Q: Ribonuclease VapC, from Truepera, sets a nanobody a mixed chemical problem: greasy patches on its helices sit among charged and polar side chains, with loops close by. How does the starting design meet it? Structures and outcomes here are all computed; none is a measurement. Residue numbers simply run along each chain, not by an antibody scheme.
Target: MIGLDTGVFIRLLKEDKGALELWDEVTAGPQEEALVSCITLYELQRSGLRGLTEGEKTDRFLDALPQVCSILWLRDAESMRRATRLAHGNGLAMADALILFSLIEAGAEVIYTTDSDFEAYKAGPRIVRL
Starting nanobody: QVQLVESGGGSAQPGGSLRLSCAVSGSIHGIVYLGWFRQAPGKQRELVARIASKGGGTNYADSVKGRFTISRDNGWNTVYLQSNSLKPEDSAVYYCNVKIFNVRSADYDDYWGQGTQVTVSS

Backbone model:
Amino acid sequence: MIGLDTGVFIRLLKEDKGALELWDEVTAGPQEEALVSCITLYELQRSGLRGLTEGEKTDRFLDALPQVCSILWLRDAESMRRATRLAHGNGLAMADALILFSLIEAGAEVIYTTDSDFEAYKAGPRIVRL
Amino acid sequence: QVQLVESGGGSAQPGGSLRLSCAVSGSIHGIVYLGWFRQAPGKQRELVARIASKGGGTNYADSVKGRFTISRDNGWNTVYLQSNSLKPEDSAVYYCNVKIFNVRSADYDDYWGQGTQVTVSS
């Protein structure tokens, strides 16, 4: 299973070649399950509203993502407690910690990211920076 | 660049069965749905069955529920329609369909096979 953070989708919306090649790999079949945090849905919509990404294209991505990726929802107090401890122990901002925790909890073997803060996390899946 | 080739059509008696197959090849990235449509002479093309790429959820036309079953192989190379308890009104050209989300255009594209004839005698 492969985890994707928000920065990967921002690069997809900007048609970055590396991100496009990665997307082709993760959508090739059900055995290459792509995991995406629900926090990423929030951040993508905000990027479209703020003009960082084109609004209509961003909206179409947000509609399609649940059909092509597995969306990870936050469901219980114990999960929030574990995510908080992850954030505190690694100096992560809340959104980064919630994304990283969700991907780890769901069993991501590799996480693709544009955020160097994830590279500091050493105790889990392989972190690959685009 | 997606190619769809249907097979398994033909003639059947009322109450009979046919298994339709659709071989999918080419660039299959971003598949959202795989399905079957049909078109009888003088009628519009209608959805028969589809299966979601994520979660495997299925949808059937009311006219075929309980008689037809859609399935696919694990590699997304083939989608099947098991058509049981066939009726004369099931006679039509059956088309395989794949719907893909294209990340470059941020839009959906539909791909169609050439069709396979199913004829149920009266």
């Amino acid at each position: 299973m492969i985890g994707l953070d928000t920065g990967v989708f921002i690069r997809l919306l900007k048609e970055d070649k590396g991100a496009l090649e990665l997307w082709d790999e993760v959508t090739a079949g059900p055995q290459e399950e792509a995991l995406v945090s629900c926090i990423t849905l929030y951040e993508l919509q905000r990027s479209g509203l703020r003009g960082l990404t084109e609004g209509e294209k961003t909206d179409r991505f947000l509609d399609a993502l649940p059909q092509v990726c597995s969306i990870l929802w936050l469901r219980d107090a114990e999960s929030m407690r574990r995510a908080t401890r992850l954030a505190h122990g690694n100096g992560l901002a809340m959104a980064d910690a919630l994304i990283l925790f969700s991907l780890i909890e769901a069993g991501a073997e590799v996480i693709y990211t544009t955020d160097s803060d994830f590279e500091a996390y050493k105790a889990g899946p392989r972190i690959v920076r685009l | 660049q997606v190619q769809l080739v249907e097979s398994g059509g033909g003639s059947a008696q009322p109450g009979g069965s046919l298994r339709l197959s659709c071989a999918v090849s080419g660039s299959i990235h971003g598949i959202v749905y795989l399905g079957w449509f049909r078109q009888a002479p003088g009628k519009q093309r209608e959805l028969v069955a589809r299966i979601a790429s994520k979660g495997g959820g299925t949808n059937y036309a009311d006219s075929v529920k309980g008689r037809f079953t859609i399935s696919r192989d694990n590699g997304w190379n083939t989608v099947y329609l098991q058509s049981n308890s066939l009726k004369p009104e099931d006679s039509a050209v059956y088309y395989c369909n794949v719907k893909i989300f294209n990340v470059r255009s941020a839009d959906y594209d539909d791909y169609w096979g050439q069709g396979t004839q199913v004829t149920v005698s009266s």

A: In CDR1, the side chain of H29 hydrogen-bonds to the backbone of the target's D24, and the backbone of G30 bonds to the target's T27. In CDR2, K54 lies over the target's Q67, V68 and C69. W76, in the framework, covers G29 and P30 of the target. CDR3 sets F101 and V103 against the greasy ground around the target's F61, and Y108 hydrogen-bonds to its Q67. This is the first reference, and an edit replaces it only if predicted to do better.

Q: Round one is I28S+V32W, both in CDR1. What do the old residues do, and how does the pair fare?

A: I28 only grazes the target's T27 and A28, while V32 rests on its Q67. The pair is expected to hurt binding badly, so the reference stays. W32 still rests on Q67, but binder Y108 loses its hydrogen bond to that same residue. Crowding by the much larger tryptophan is a possible reason, though the two edits are not separated.

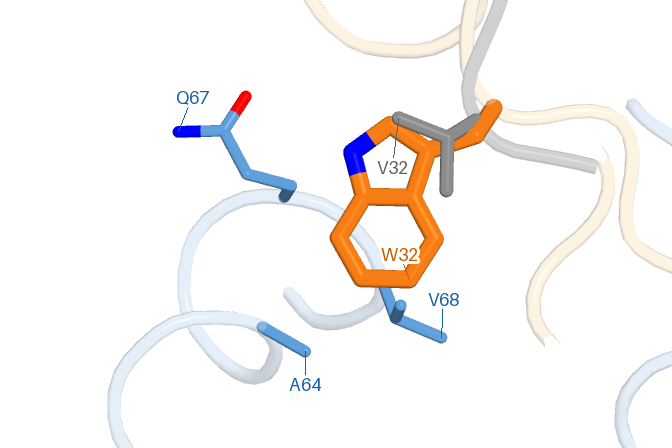
V32W, with the old side chain in gray, the new one in orange and target residues A64, Q67 and V68 in blue. Throughout, dashed lines are the polar contacts of just the one model drawn; the discussion ignores those that don't recur across predictions.

Q: Next is A106S, in CDR3. What does A106 contribute?

A: It touches the target's K57, R60 and F61, and its backbone hydrogen-bonds to R60. The serine scores above the reference and becomes the new one. Oddly, S106 itself touches less, only grazing K57 and R60. Elsewhere, V103 reaches the target's L12, and R104 forms a salt bridge with its D24. That pairing of opposite charges may account for the predicted gain.

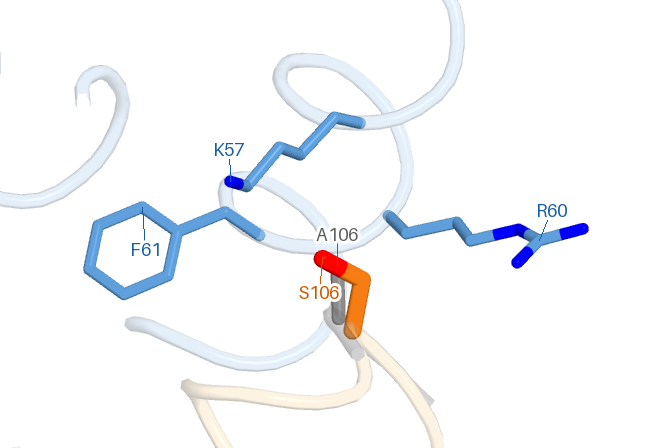
A106S beside target residues K57, R60 and F61.

Q: Then I31Y+S53A, one edit in CDR1 and one in CDR2?

A: I31 grazes the target's Q67 and V68, and S53 grazes Q67. Together the edits are predicted to improve binding, and both are carried forward. Y31 now lies against the target's A28 and G29, while A53 touches no more than S53 did. The broad aromatic ring is the likelier source of the gain, but no variant isolates it.

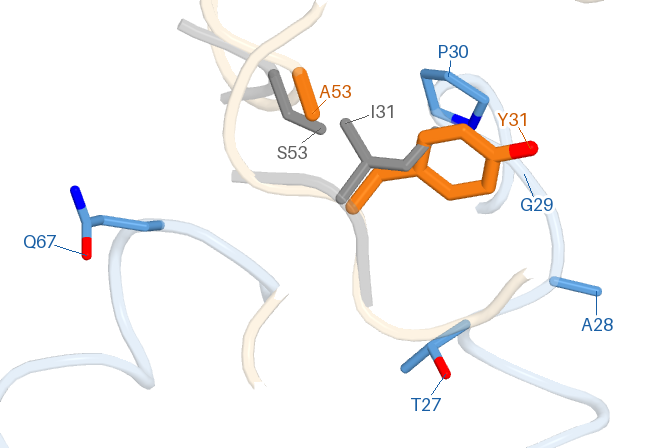
I31Y and S53A, with target residues T27, A28, G29, P30 and Q67.

Q: What if K54, the CDR2 lysine over the target's Q67, V68 and C69, is cut back by K54G?

A: The edit scores far below the reference, which stays. G54 keeps only a backbone-to-backbone hydrogen bond with Q67. The likely reason is simple: glycine has no side chain to cover this patch.

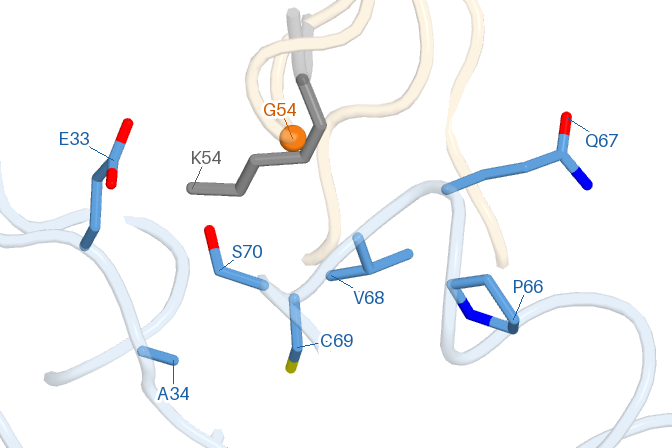
K54G, with target residues E33, A34, P66, Q67, V68, C69 and S70.

Q: Would a large ring serve there instead? The round is K54Y+Y108E.

A: K54 covers the patch just described, and Y108, in CDR3, rests on the target's A64 and hydrogen-bonds to Q67. The pair is predicted to impair binding severely, and the reference is kept. Y54 does cover E33, V68 and C69, and E108 keeps the bond to Q67 but leaves A64. R104 also swaps its salt bridge from the target's D24 to E15. Losing lysine's positive charge beside acidic E33 may matter, but the edits' effects are mixed together.

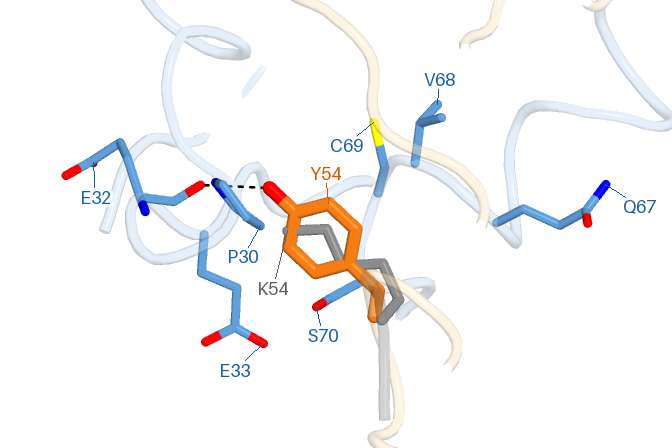
K54Y, with target residues P30, E32, E33, Q67, V68, C69 and S70.

Q: K99R changes a CDR3 residue with no lasting contact with the target. Does it matter?

A: It scores level with the reference, which stays. R99 makes no lasting contact either. One long, positive side chain replaces another away from the interface, so little change is unsurprising.

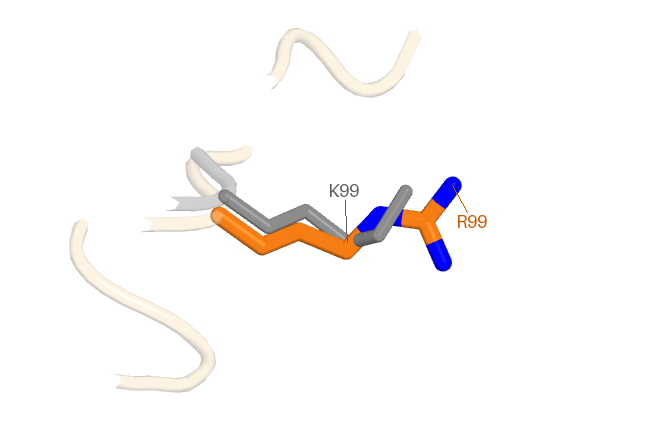
K99R, with no target residue close enough to be drawn.

Q: G30I puts a side chain on the CDR1 glycine whose backbone hydrogen-bonds to the target's T27. What follows?

A: A large predicted loss, so the reference is unchanged. I30 presses on the target's W23 and T27, but the hydrogen bonds to T27 disappear, and H29 no longer rests on D24. The added bulk probably keeps the loop's backbone from its place.

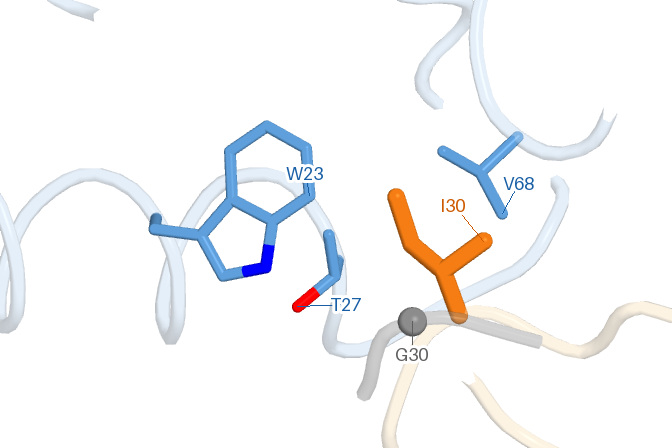
G30I, with target residues W23, T27 and V68.

Q: Y33A+K99R pairs a CDR1 edit with the arginine seen before. What is at stake?

A: Little contact: Y33 grazes the target's Q67, and K99 has no lasting partner. Yet the pair scores above the reference and replaces it. Neither new residue holds on to the target. Since K99R alone made no clear difference, Y33A probably carries the gain, but the contacts do not explain how.

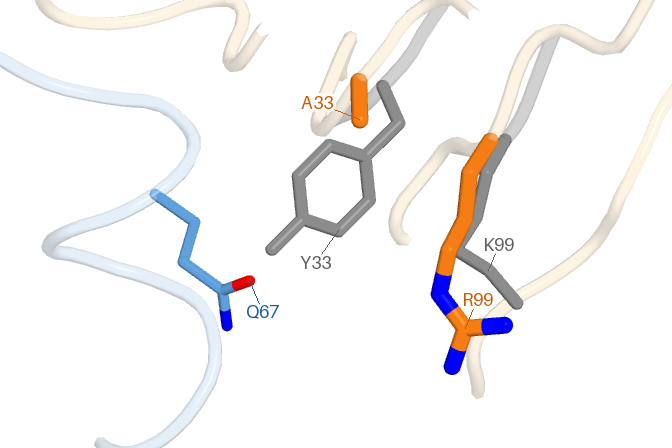
Y33A and K99R, with target residue Q67.

Q: A53G+S106Y comes next. The CDR2 alanine grazes the target's Q67, and S106 now has a backbone hydrogen bond to R60. Does a big ring at 106 pay?

A: The pair is expected to hurt, and the reference stays. Y106 gains plenty: its side chain hydrogen-bonds to the backbone of the target's L12 and touches L13, K57 and F61, while its backbone keeps R60. G53 loses touch with Q67, and W76 comes away from the target's G29. Tyrosine's size may disturb the fit, though A53G could share the blame.

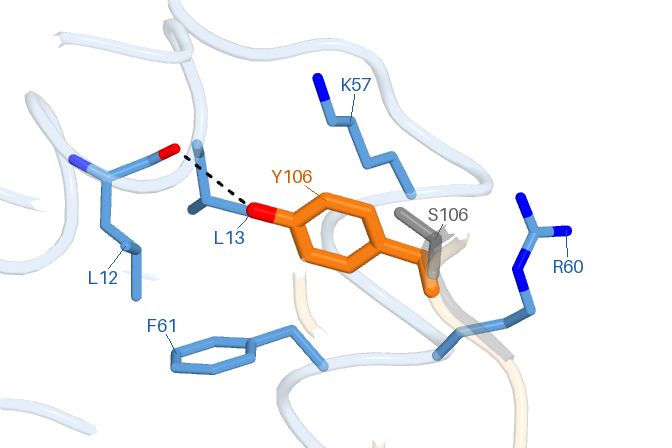
S106Y, with target residues L12, L13, K57, R60 and F61.

Q: I28Y+K54F returns to the CDR2 lysine. What does it hold in the current reference?

A: More than at the start: K54 forms a salt bridge with the target's E33, hydrogen-bonds to S70 and covers Q67, V68 and C69. I28 still grazes T27 and A28. The pair scores far below the reference, which stands. F54 rests on E33 and V68 only, and Y28 merely grazes the target. An uncharged ring cannot replace the salt bridge, a likely reason for much of the loss, though I28Y is not ruled out.

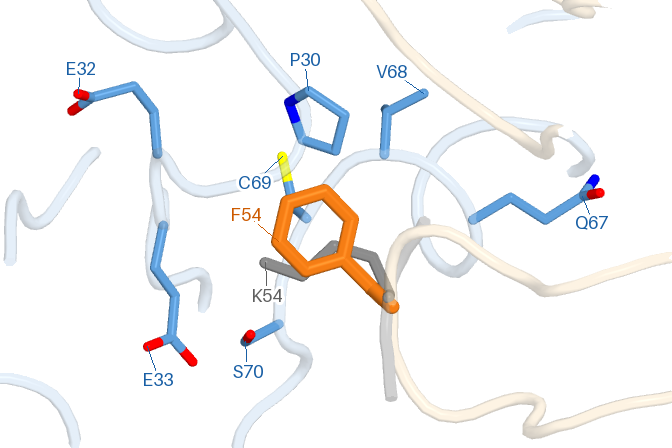
K54F, with target residues P30, E32, E33, Q67, V68, C69 and S70.

Q: Is a smaller branched side chain tolerated at the CDR1 glycine? The edit is G30V.

A: G30 still bonds to the target's T27 through its backbone. The valine is predicted to impair binding severely, so the reference remains. V30 touches T27 and V68, but the hydrogen bonds to T27 are gone, H29 lets go of D24, and Y31 leaves A28. As with isoleucine, side-chain bulk here seems to cost the loop its hold.

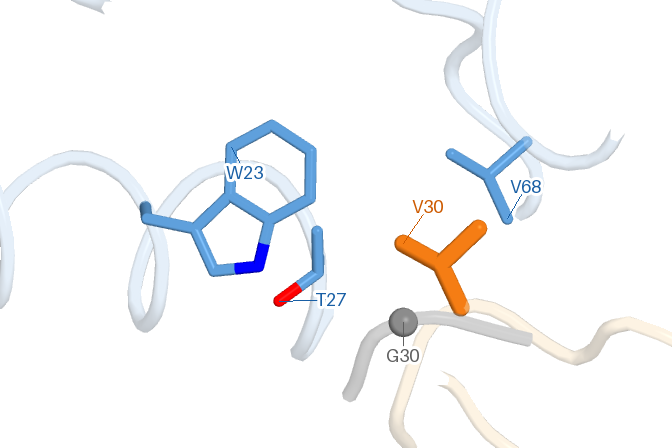
G30V, with target residues W23, T27 and V68.

Q: H29N+Y31H alters two CDR1 neighbors. What do they do beforehand?

A: The side chain of H29 hydrogen-bonds to the backbone of the target's D24, and Y31 lies against A28 and G29. The pair is expected to hurt badly, and the reference is kept. N29 holds its bond to D24 and even touches T27 and A28. H31, however, only grazes Q67, and R104 loses its salt bridge with D24. Histidine's smaller ring may cover too little, but the edits are not separated.

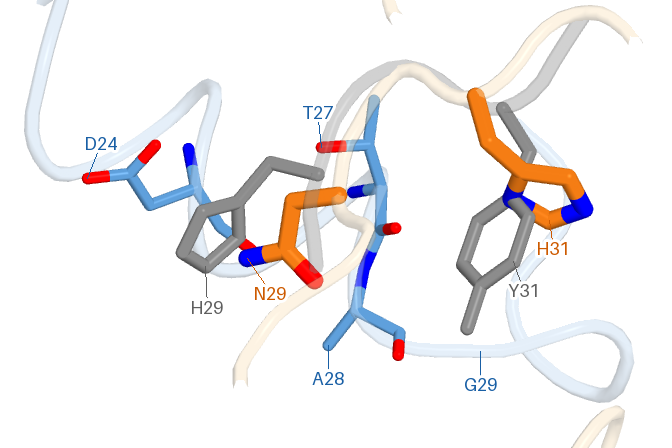
H29N and Y31H, with target residues D24, T27, A28 and G29.

Q: I28Q+G30F tries an aromatic ring at position 30. Any better?

A: I28 grazes the target's T27 and A28, and G30 bonds to T27. The result is another large predicted loss, and the reference stays. F30 finds W23, A34 and V68 on the target, but the whole nanobody shifts, the hydrogen bonds to T27 vanish, and H29 releases D24. Bulk at 30 is again the likely cause, with a possible share from Q28.

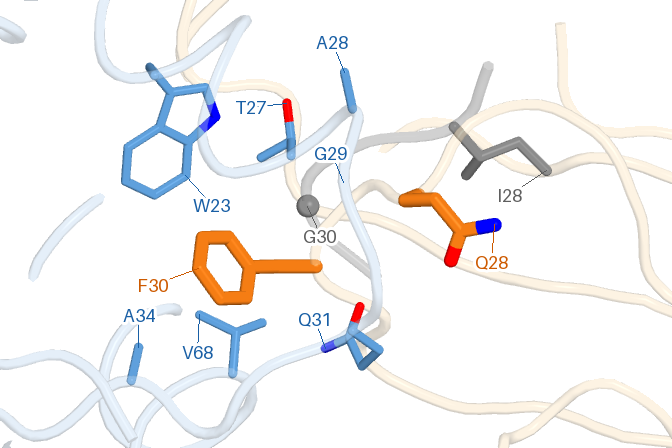
G30F and I28Q, with target residues W23, T27, A28, G29, Q31, A34 and V68.

Q: V103P changes a CDR3 valine that sits against the target's L12, W23 and F61. Is the proline a problem?

A: Apparently not: it scores about even with the reference, which stays. P103 keeps W23 and F61 and exchanges L12 for L20. Both side chains are compact and nonpolar, which probably suits this greasy patch equally well.

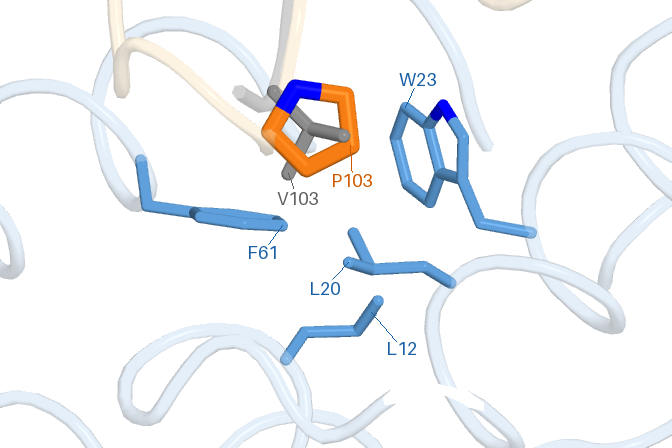
V103P, with target residues L12, L20, W23 and F61.

Q: S106H offers a ring smaller than tyrosine's. S106 holds the target's R60 through its backbone; what does histidine add?

A: No clear predicted change, so the reference stays. H106 keeps the backbone bond to R60, and its side chain hydrogen-bonds to the target's E15 and touches K57. Why these additions bring no gain is not evident from the contacts.

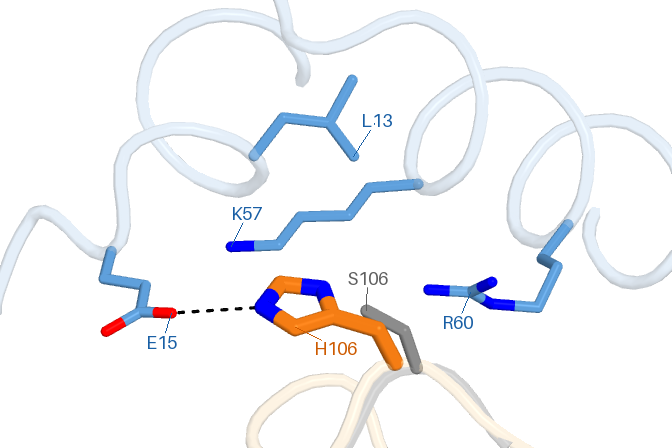
S106H, with target residues L13, E15, K57 and R60.

Q: I28L+F101L trades a CDR3 aromatic for a leucine. What does F101 do?

A: It rests on the target's R60, F61 and A64, while I28 grazes T27 and A28. The pair scores below the reference, which is retained. L101 reaches W23 and V68 but gives up R60, V103 loses F61, and R104 leaves D24 for E15. Leucine lacks phenylalanine's flat aromatic face, a plausible reason, though L28 came along too.

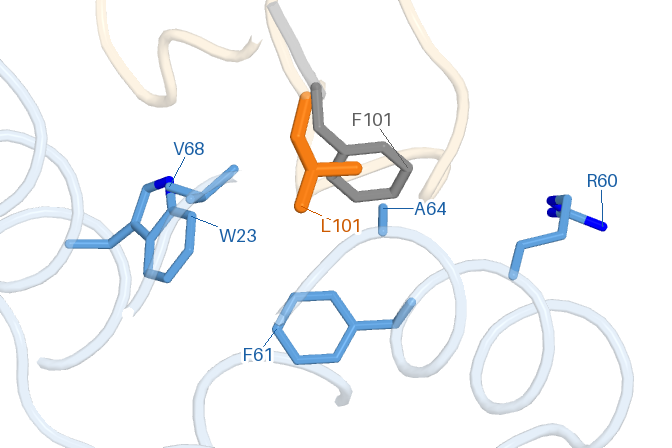
F101L, with target residues W23, R60, F61, A64 and V68.

Q: I28F+R104F removes a charge from CDR3. What was it doing?

A: R104 lies on the target's L20 and forms a salt bridge with D24; I28 only grazes its neighbors. Binding is predicted to suffer greatly, and the reference holds. F104 touches E15 and L20, and F28 grazes the same residues as I28. The lost salt bridge is the likeliest reason, short of a test of R104F alone.

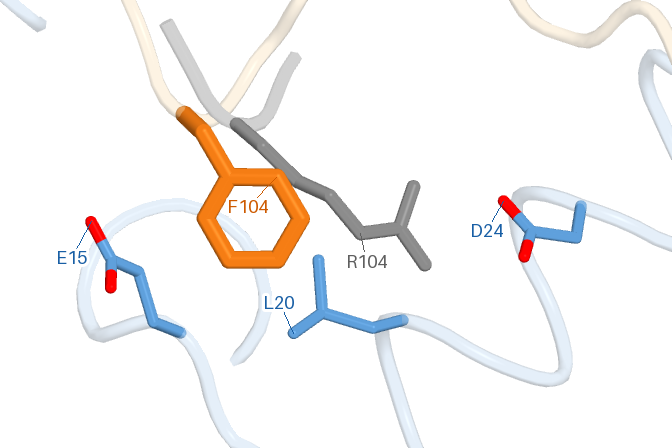
R104F, with target residues E15, L20 and D24.

Q: Y31I+S106A puts back two starting residues. What is given up?

A: Y31 covers the target's A28 and G29, and S106 holds R60 through its backbone. The pair is expected to hurt, so the reference is unchanged. A106 regains K57 and F61, but I31 only grazes Q67 and V68, and V103 loses L12. The smaller, nonaromatic side chain at 31 may explain part of this. The result fits the earlier gains at both positions without dividing the credit.

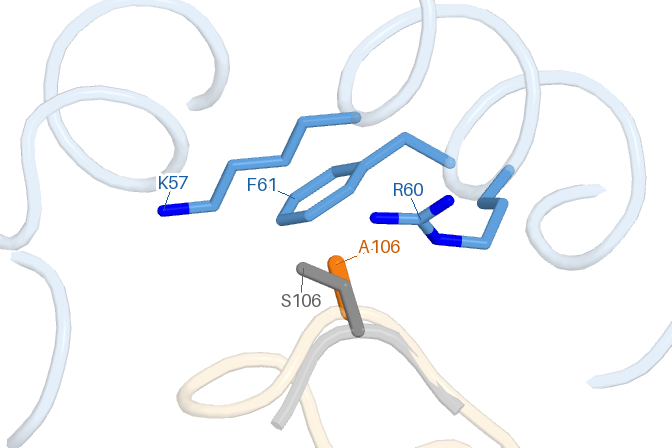
S106A, with target residues K57, R60 and F61.

Q: Which design is left as the best?

A: The one carrying A106S, I31Y, S53A, Y33A and K99R. It is predicted to be a large improvement on the start, with a confidently modelled interface, though whether it really binds is unknown.
Final nanobody: QVQLVESGGGSAQPGGSLRLSCAVSGSIHGYVALGWFRQAPGKQRELVARIAAKGGGTNYADSVKGRFTISRDNGWNTVYLQSNSLKPEDSAVYYCNVRIFNVRSSDYDDYWGQGTQVTVSS

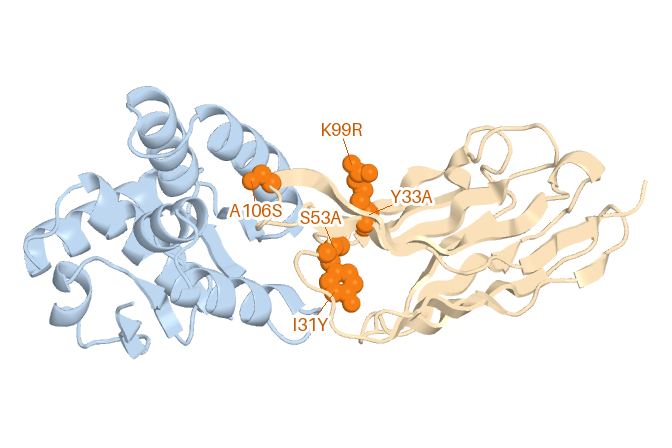
The whole final complex, with the target pale blue, the nanobody pale orange and the side chains that differ from the start as orange spheres.

Q: What, then, does this target want from a binder?

A: The predictions favor a long, positive side chain at 54, over the target's E33 and S70; glycine alone fails there, and tyrosine and phenylalanine fail in company. They favor glycine at 30, where every bulkier residue tried costs the hydrogen bonds to T27. At 31 a broad aromatic looks best, and at 104 a positive charge facing D24, though both rest on paired edits. Position 101 seems to want an aromatic, with the same doubt, while 103 accepts a compact nonpolar residue, valine or proline. At 106 serine is favored over alanine, and histidine is tolerated. Alanine probably beats tyrosine at 33, for reasons the contacts leave open. H29 reaches D24 in the best design, but its only replacement came with Y31H, so its own worth is unsettled. What to avoid is bulk at 30, loss of charge at 54 and probably at 104, and the assumption that more contact means tighter binding: Y106 touched more of the target, yet its round was still predicted to be worse.